Designing a nanobody against an MpsC domain protein

The target was the Na+-translocating membrane potential-generating system MpsC domain-containing protein from unclassified Bacillota.

Target sequence: MMRTKGQIEAEISQAILKFEKEHIGRGPEEIRAFVVADMIVVRERGVLTPAEIHLAATSDGKELIKQFRACLVQNSRMLLTSMIREITGRETVALHSDVCTSSGERVLVFCLDDDVDVLGERGKK

Starting nanobody, numbered sequentially rather than by an antibody scheme: QVQLQESGGGLVQAGGSLRLSCAASAALSSLVVVGWYRQAPGKERAAAAAAYRGIVLRAADSVKGRFTISRDNAKNTVYLQMNSLKPEDTAVYYCAADLPDSSKEVYWGQGTQVTVSS

In silico complex, binder last:
């Protein structure tokens, strides 16, 4: 019934990977999810496409990438938060995102309405 | 692999308008980023506008408000509408795109010359 932190983190990683492949057409090179009480942090590496890497060569291109990625998350907010609800049972009260154009990393932070229930911890506090 | 063909360049007076076209050999939905770049003599190639998955279409800050990117899926074509043209917009304009596969290729058109006279 109740899952470990690692099991929940793996389910989140797989759900986000599927989202990336369906909406961008390719997944990141690496993805890790971390459950920290009422917060979920997803860190992705290698998220930029070849054309995005080319855009990142100039300041104008870097700004375009940040706008593209922010709009993608904004437009997909309902889907992303629904996936988190299905996995954790928690509602997302804030969703933050940023892409680093020099490293090709992205972070997503889901701030939840309560701690995620995990095996080996006491019940709700 | 995708082939891109630009058209619509030419000579125009300052303050004028041009519309560039980029015809793709594949459905636009099969592309990830489709962008317009320009290269003036002695300068590095720079982004003018780009479209991401057809969801987000943006012009670069340096030309925002004057240039608009759009698409027509039925014609597999991406457009760059250039208004209020200035001599500094003189450049070769290129269309480029990438694919969702594991390839690291960016596919470029041959370029079209835009010349803005004062």
């Amino acid at each position: 019934m109740m899952r470990t932190k690692g099991q929940i983190e793996a389910e989140i990683s797989q759900a986000i990977l599927k989202f990336e492949k369906e909406h961008i057409g390719r997944g990141p090179e690496e993805i890790r999810a971390f459950v920290v009480a009422d917060m979920i942090v997803v860190r992705e590496r290698g998220v930029l496409t070849p054309a995005e890497i080319h855009l990142a060569a100039t300041s104008d291109g870097k700004e375009l990438i940040k706008q593209f990625r922010a709009c993608l998350v904004q437009n997909s907010r309902m889907l992303l938060t629904s996936m988190i609800r299905e996995i954790t049972g928690r509602e997302t009260v804030a969703l933050h995102s940023d892409v680093c154009t020099s490293s090709g990393e992205r972070v997503l932070v889901f701030c939840l309405d309560d701690d995620v229930d995990v095996l080996g911890e006491r019940g709700k506090k | 692999q995708v082939q891109l063909q630009e058209s619509g360049g030419g000579l125009v007076q300052a303050g004028g308008s041009l519309r560039l076209s980029c015809a793709a050999s594949a459905a636009l939905s099969s592309l990830v980023v489709v962008g317009w770049y320009r290269q003036a003599p002695g300068k590095e190639r720079a982004a003018a506008a780009a479209a991401y998955r057809g969801i987000v279409l943006r012009a670069a800050d340096s030309v925002k408000g004057r240039f608009t990117i759009s698409r027509d899926n039925a014609k597999n074509t991406v457009y760059l509408q250039m208004n209020s043209l200035k001599p500094e917009d003189t450049a070769v304009y290129y269309c480029a795109a990438d694919l969702p596969d594991s390839s690291k290729e960016v596919y470029w058109g041959q370029g079209t010359q835009v010349t803005v006279s004062s």

Nothing was measured at the bench: all structures and effects on binding were computed predictions.

Mutant 1. The binder received serine in place of Gly54 in CDR2 and leucine in place of Val106 in CDR3. Gly54 had no lasting target contact, while Val106 rested on the target's Pro50. The mutant scored about level with the starting design, which remained the incumbent. Ser54 found no steady partner, and the longer Leu106 reached the target's Ala51 and His54 instead of Pro50.

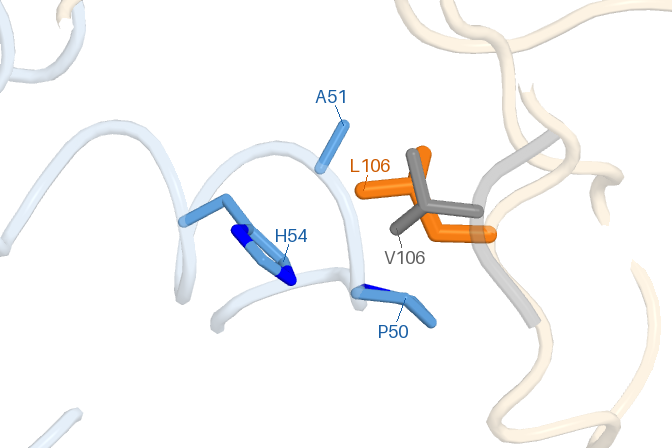
Leucine in place of binder Val106, with the old side chain gray, the new one orange, and target Pro50, Ala51 and His54 blue. Each close-up shows one of several predicted models, with close polar atoms joined by dashes; the text goes by what most predictions agree on, which may be fewer bonds.

Mutant 2. The changes were serine in place of Tyr52 and threonine in place of Asp98. Tyr52, in CDR2, lay against the target's Phe68 and Leu72. Asp98, in CDR3, touched target Pro50 and Ala51 and hydrogen-bonded to Thr49 and the Ala51 backbone. This pair scored far below the incumbent. It could not be placed reliably on the target, and losing either the aromatic ring or the carboxylate might have been responsible.

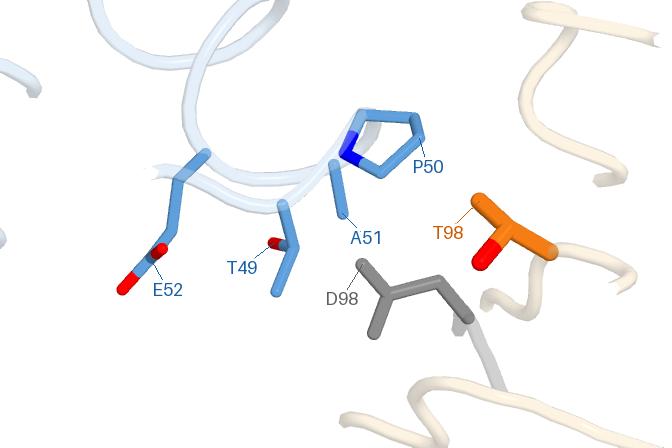
Threonine in place of binder Asp98, beside target Thr49, Pro50, Ala51 and Glu52.

Mutant 3. Valine in place of the hydrogen-bonding Asp98 came with methionine in place of Lys104, which grazed the target's Glu29 and Pro50. The result scored far below the incumbent, and its binding geometry was uncertain. Aspartate suits the exposed backbone amides at the start of a helix, as around target Ala51. Valine's side chain cannot accept such hydrogen bonds, a plausible cause that was not tested alone.

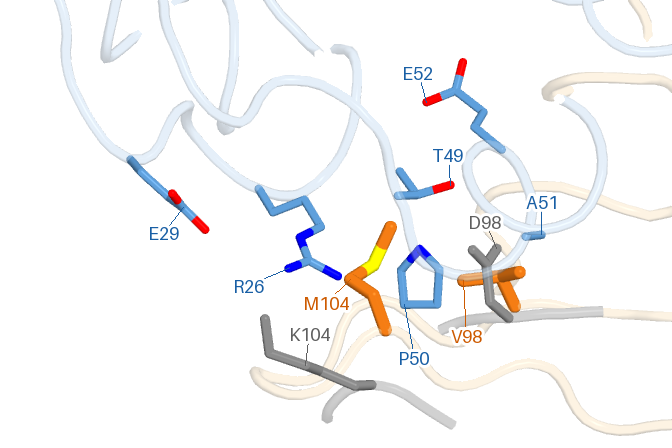
Valine in place of binder Asp98 and methionine in place of Lys104, laid onto the earlier pose near target Glu29, Thr49, Pro50 and Ala51.

Mutant 4. Threonine in place of Asp98 was now paired with valine in place of Arg58, a CDR2 residue lying along the target's Leu64 and Phe68. The mutant scored far below the incumbent, with no dependable model of the complex. Every mutant lacking Asp98 had fared this way, suggesting that its hydrogen bonds mattered, although each carried a second change.

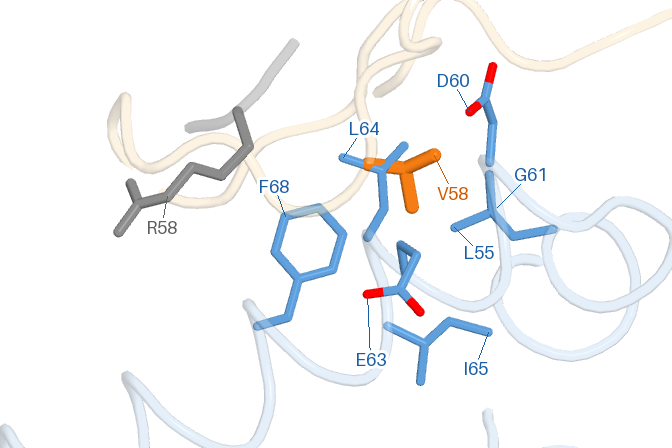
Valine in place of binder Arg58, laid onto the earlier pose near target Leu64 and Phe68.

Mutant 5. The only change was phenylalanine in place of Leu99, a CDR3 residue that brushed the target's Arg26. It scored far below the incumbent. No trustworthy arrangement emerged, and leucine's faint contact did not explain the drop. Perhaps the ring disturbed the loop beside the binder's Asp98.

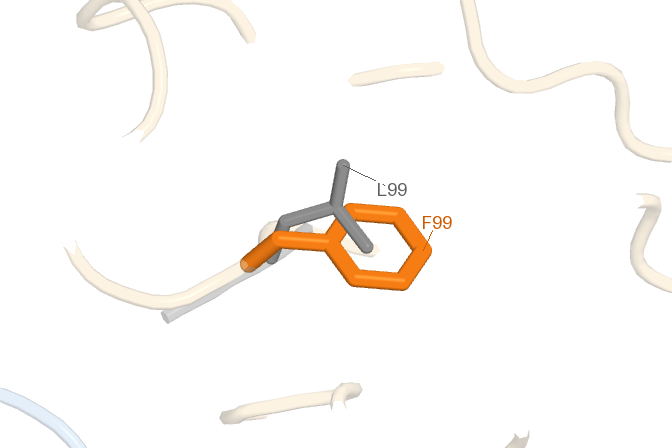
Phenylalanine in place of binder Leu99, with no target residue close enough to draw.

Mutant 6. Leucine in place of Val106, the binder's contact with target Pro50, was tried alone. It scored below the incumbent. Leu106 again moved to target Ala51 and His54, while binder Val32 and Val56 picked up target Arg26 and Leu72, respectively. Despite these new contacts, the compact valine apparently fitted better.

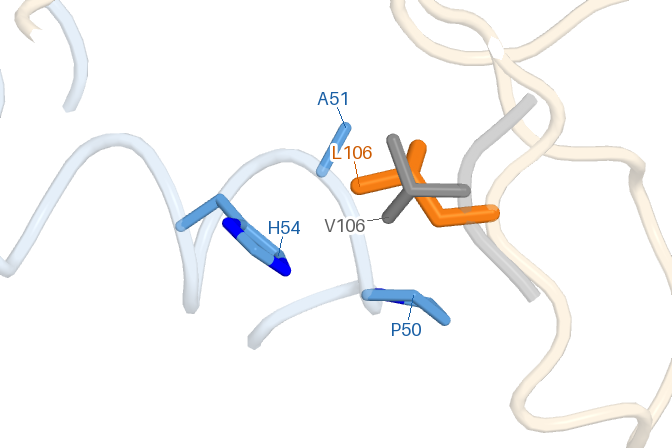
Leucine in place of binder Val106, near target Pro50, Ala51 and His54.

Mutant 7. CDR3 took tryptophan in place of Ser103 and lysine in place of Glu105. Both old residues skimmed the target's Pro50, and the serine also grazed its Arg26. Together the changes scored below the incumbent. Trp103 leaned on target Arg26, and Lys105 stayed marginal. Either the added bulk or the reversed charge could have outweighed the new packing.

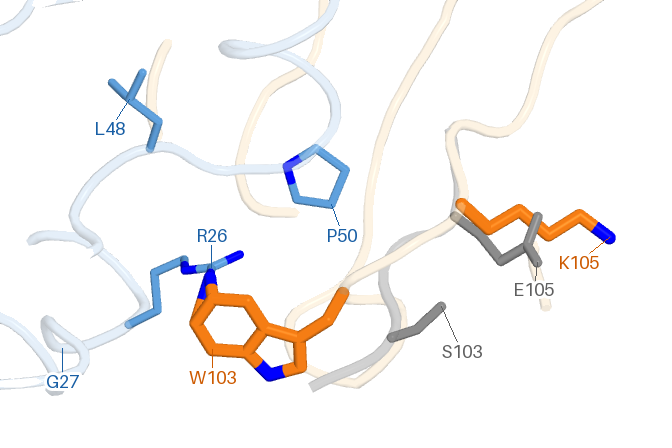
Tryptophan in place of binder Ser103 and lysine in place of Glu105, near target Arg26 and Pro50.

Mutant 8. This mutant had tyrosine in place of Val32 in CDR1 and alanine in place of Pro100 in CDR3. The valine had touched target Thr49, and the proline target Gly25. It scored above the incumbent and replaced it. Tyr32 spanned target Ile24 and Thr49, while Ala100 only brushed target Ile24 and Gly25. Binder Tyr52 gained packing and a hydrogen bond with target Glu52, and binder Asp61 no longer sat near the like-charged target Asp60. Broader packing or a less constrained loop may have helped.

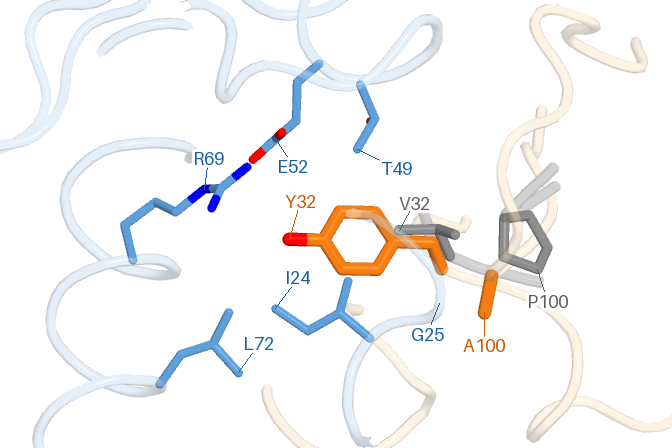
Tyrosine in place of binder Val32 and alanine in place of Pro100, near target Ile24, Gly25 and Thr49.

Mutant 9. Valine returned in place of Tyr32, giving up the ring against target Ile24 and Thr49. With it came methionine in place of Tyr52, which had engaged target Glu52, Phe68 and Leu72. Scoring above the incumbent, this design was carried forward with Met52 and Ala100. Val32 now met target Ile24 and Met52 target Phe68, while binder Val33, Arg53 and Asp98 added packing against target Glu52, Ile24 and Pro50, respectively. Flexible methionine may have settled more easily on the hydrophobic helix face, though its effect was not isolated.

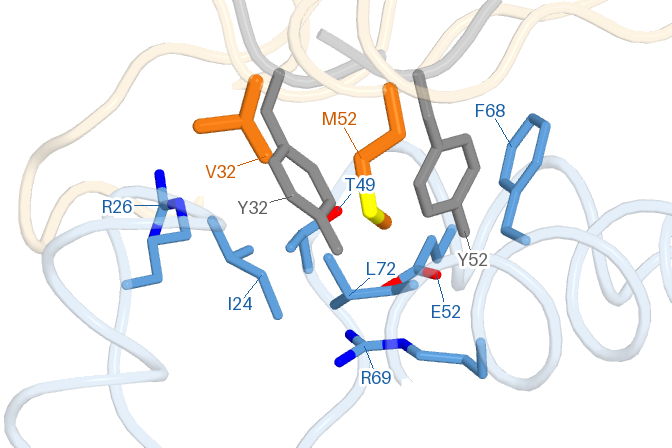
Methionine in place of binder Tyr52 and valine in place of Tyr32, near target Ile24, Glu52, Phe68 and Leu72.

Mutant 10. Proline went in place of Ser103, whose backbone by now hydrogen-bonded to the target's Arg26. The change scored below the incumbent. Pro103 kept that bond, but binder Asp101 lost both its backbone hydrogen bond and its salt bridge to the same arginine. The ring probably reshaped the loop at its neighbor's expense.

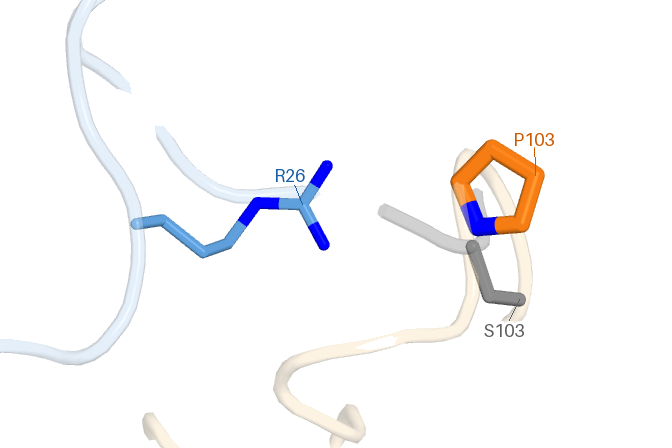
Proline in place of binder Ser103, beside target Arg26.

Mutant 11. Alanine in place of Glu105 removed a charge that lay just within reach of target Pro50. The mutant scored about the same as the incumbent and was not kept. Ala105 remained peripheral, and a backbone hydrogen bond appeared between binder Ala47 and target Ser59. The glutamate seemed to contribute little.

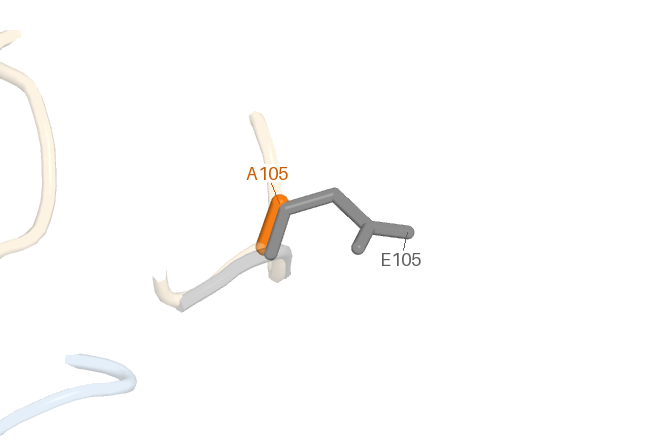
Alanine in place of binder Glu105, with no target residue near enough to show.

Mutant 12. Next came lysine in place of Val33, a CDR1 residue nestled against the target's Ala51 and Glu52. This scored far below the incumbent and gave no credible placement. Although a glutamate was nearby, the site probably lacked room for a long, charged side chain.

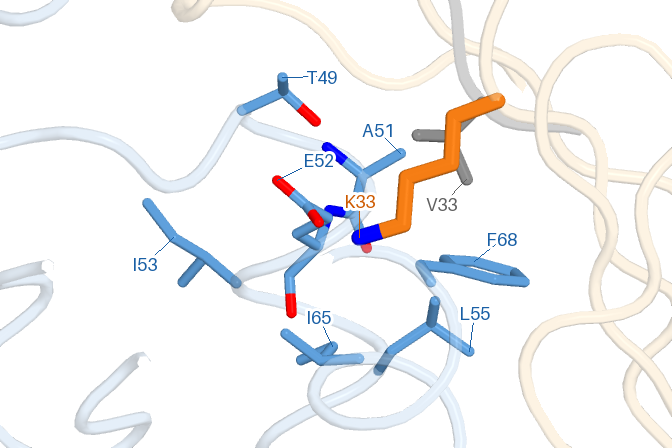
Lysine in place of binder Val33, laid onto the earlier pose near target Thr49, Ala51, Glu52 and Phe68.

Mutant 13. The binder took tyrosine in place of Asp101 and arginine in place of Ser103. Both old residues held target Arg26 through their backbones, and Asp101 added a salt bridge. The pair scored below the incumbent. Tyr101 had no stable contact, Arg103 put positive charge beside the target arginine, and binder Leu99 lost its backbone bond to it. Exchanging attraction for repulsion was a likely cost.

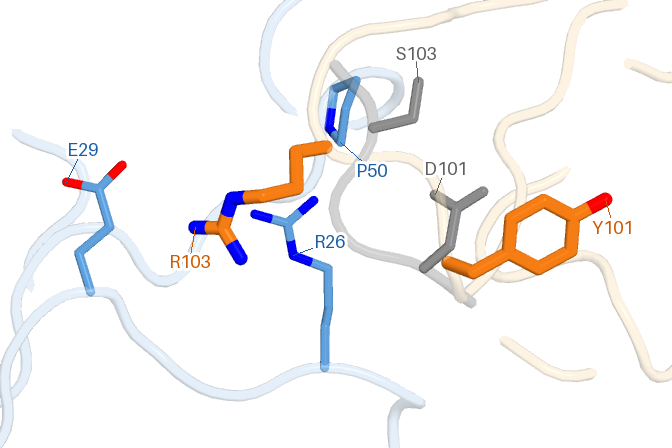
Tyrosine in place of binder Asp101 and arginine in place of Ser103, near target Arg26, Glu29 and Pro50.

Mutant 14. Threonine in place of Ser103, a partner of target Arg26, accompanied isoleucine in place of Glu105, at the fringe of target Pro50. The combination scored far below the incumbent. Ile105 stayed at the fringe, but binder Leu99, Asp101 and Thr103 all lacked the earlier bonds to target Arg26. Both new side chains branch close to the backbone, and either may have distorted CDR3.

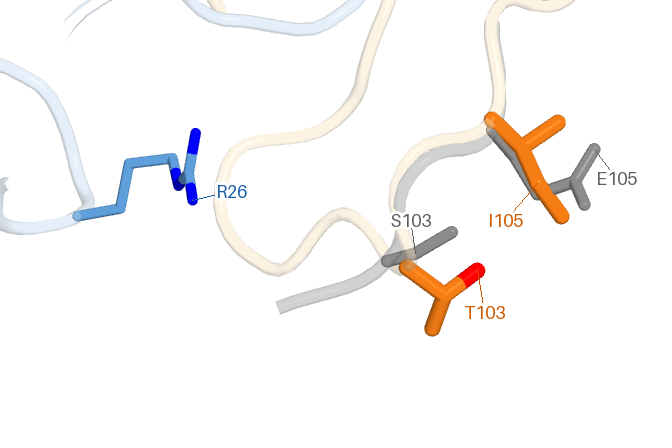
Threonine in place of binder Ser103 and isoleucine in place of Glu105, with target Arg26.

Mutant 15. Isoleucine in place of Val32, which touched target Ile24, was combined with serine in place of Asp101, the charge partner of target Arg26. The mutant scored below the incumbent. Ile32 shifted to target Arg26 and Thr49, Ser101 made no persistent contact, and binder Ala100 lost its packing against target Gly25. The missing salt bridge was a plausible cause, though the isoleucine could have contributed.

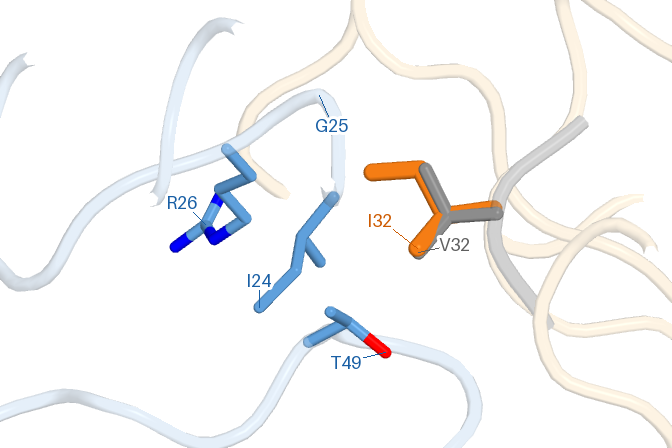
Isoleucine in place of binder Val32, near target Ile24, Gly25, Arg26 and Thr49.

Mutant 16. Serine in place of Gly54, which had no regular target partner, was tried alone. It scored above the incumbent and was kept. Ser54 made no steady contact either, but binder Val32 gained target Gly25, binder Val33 gained target Thr49 and Phe68, and binder Ala60 left target Asp60. The benefit was presumably indirect, perhaps through a less flexible CDR2. In mutant 1, it may have been cancelled by the cost of Leu106.

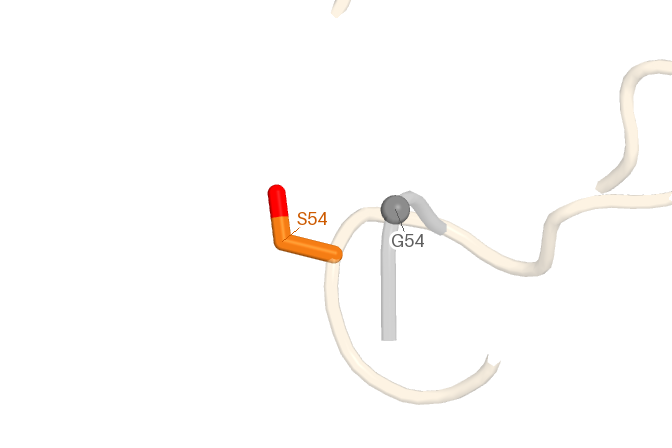
Serine in place of binder Gly54, with no target residue within drawing range.

Mutant 16 was the best design overall. With methionine in place of Tyr52, serine in place of Gly54 and alanine in place of Pro100, it scored far above the start, and its interface was predicted with confidence.

Final sequence: QVQLQESGGGLVQAGGSLRLSCAASAALSSLVVVGWYRQAPGKERAAAAAAMRSIVLRAADSVKGRFTISRDNAKNTVYLQMNSLKPEDTAVYYCAADLADSSKEVYWGQGTQVTVSS

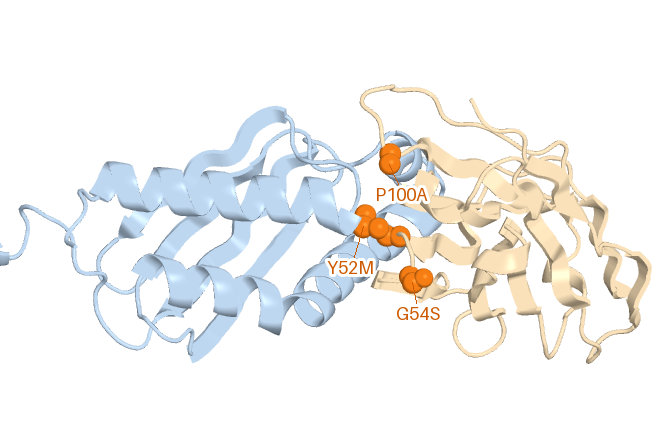
The final complex, with the target pale blue, the binder pale orange, and side chains that differ from the start as orange spheres.

The predictions favored a binder that engaged three parts of this target. At the helix start around target Thr49 to Ala51, they favored a hydrogen-bonding aspartate at binder position 98, flanked by compact valines at 33 and 106. Framework Tyr37 and Trp108 covered target His54 farther along. The hydrophobic face around target Phe68 and Leu72 took nonpolar packing from binder Ala50, Met52, Ile55 and Val56, with Arg58 lying alongside and hydrogen-bonding to target Gln67. The target loop from Ile24 to Arg26 was held by binder Val32, Arg53 and Ala100, the negative charge of Asp101, and backbone bonds from Leu99, Asp101 and Ser103.

Loop shape also appeared to matter, with serine preferred at binder positions 54 and 103. The predictions disfavored lysine at 33, phenylalanine at 99, proline at 103 and leucine at 106. On the less certain evidence of paired changes, they also argued against removing Asp98 or Asp101, and against bulk, branching or positive charge at 103, beside the target's Arg26.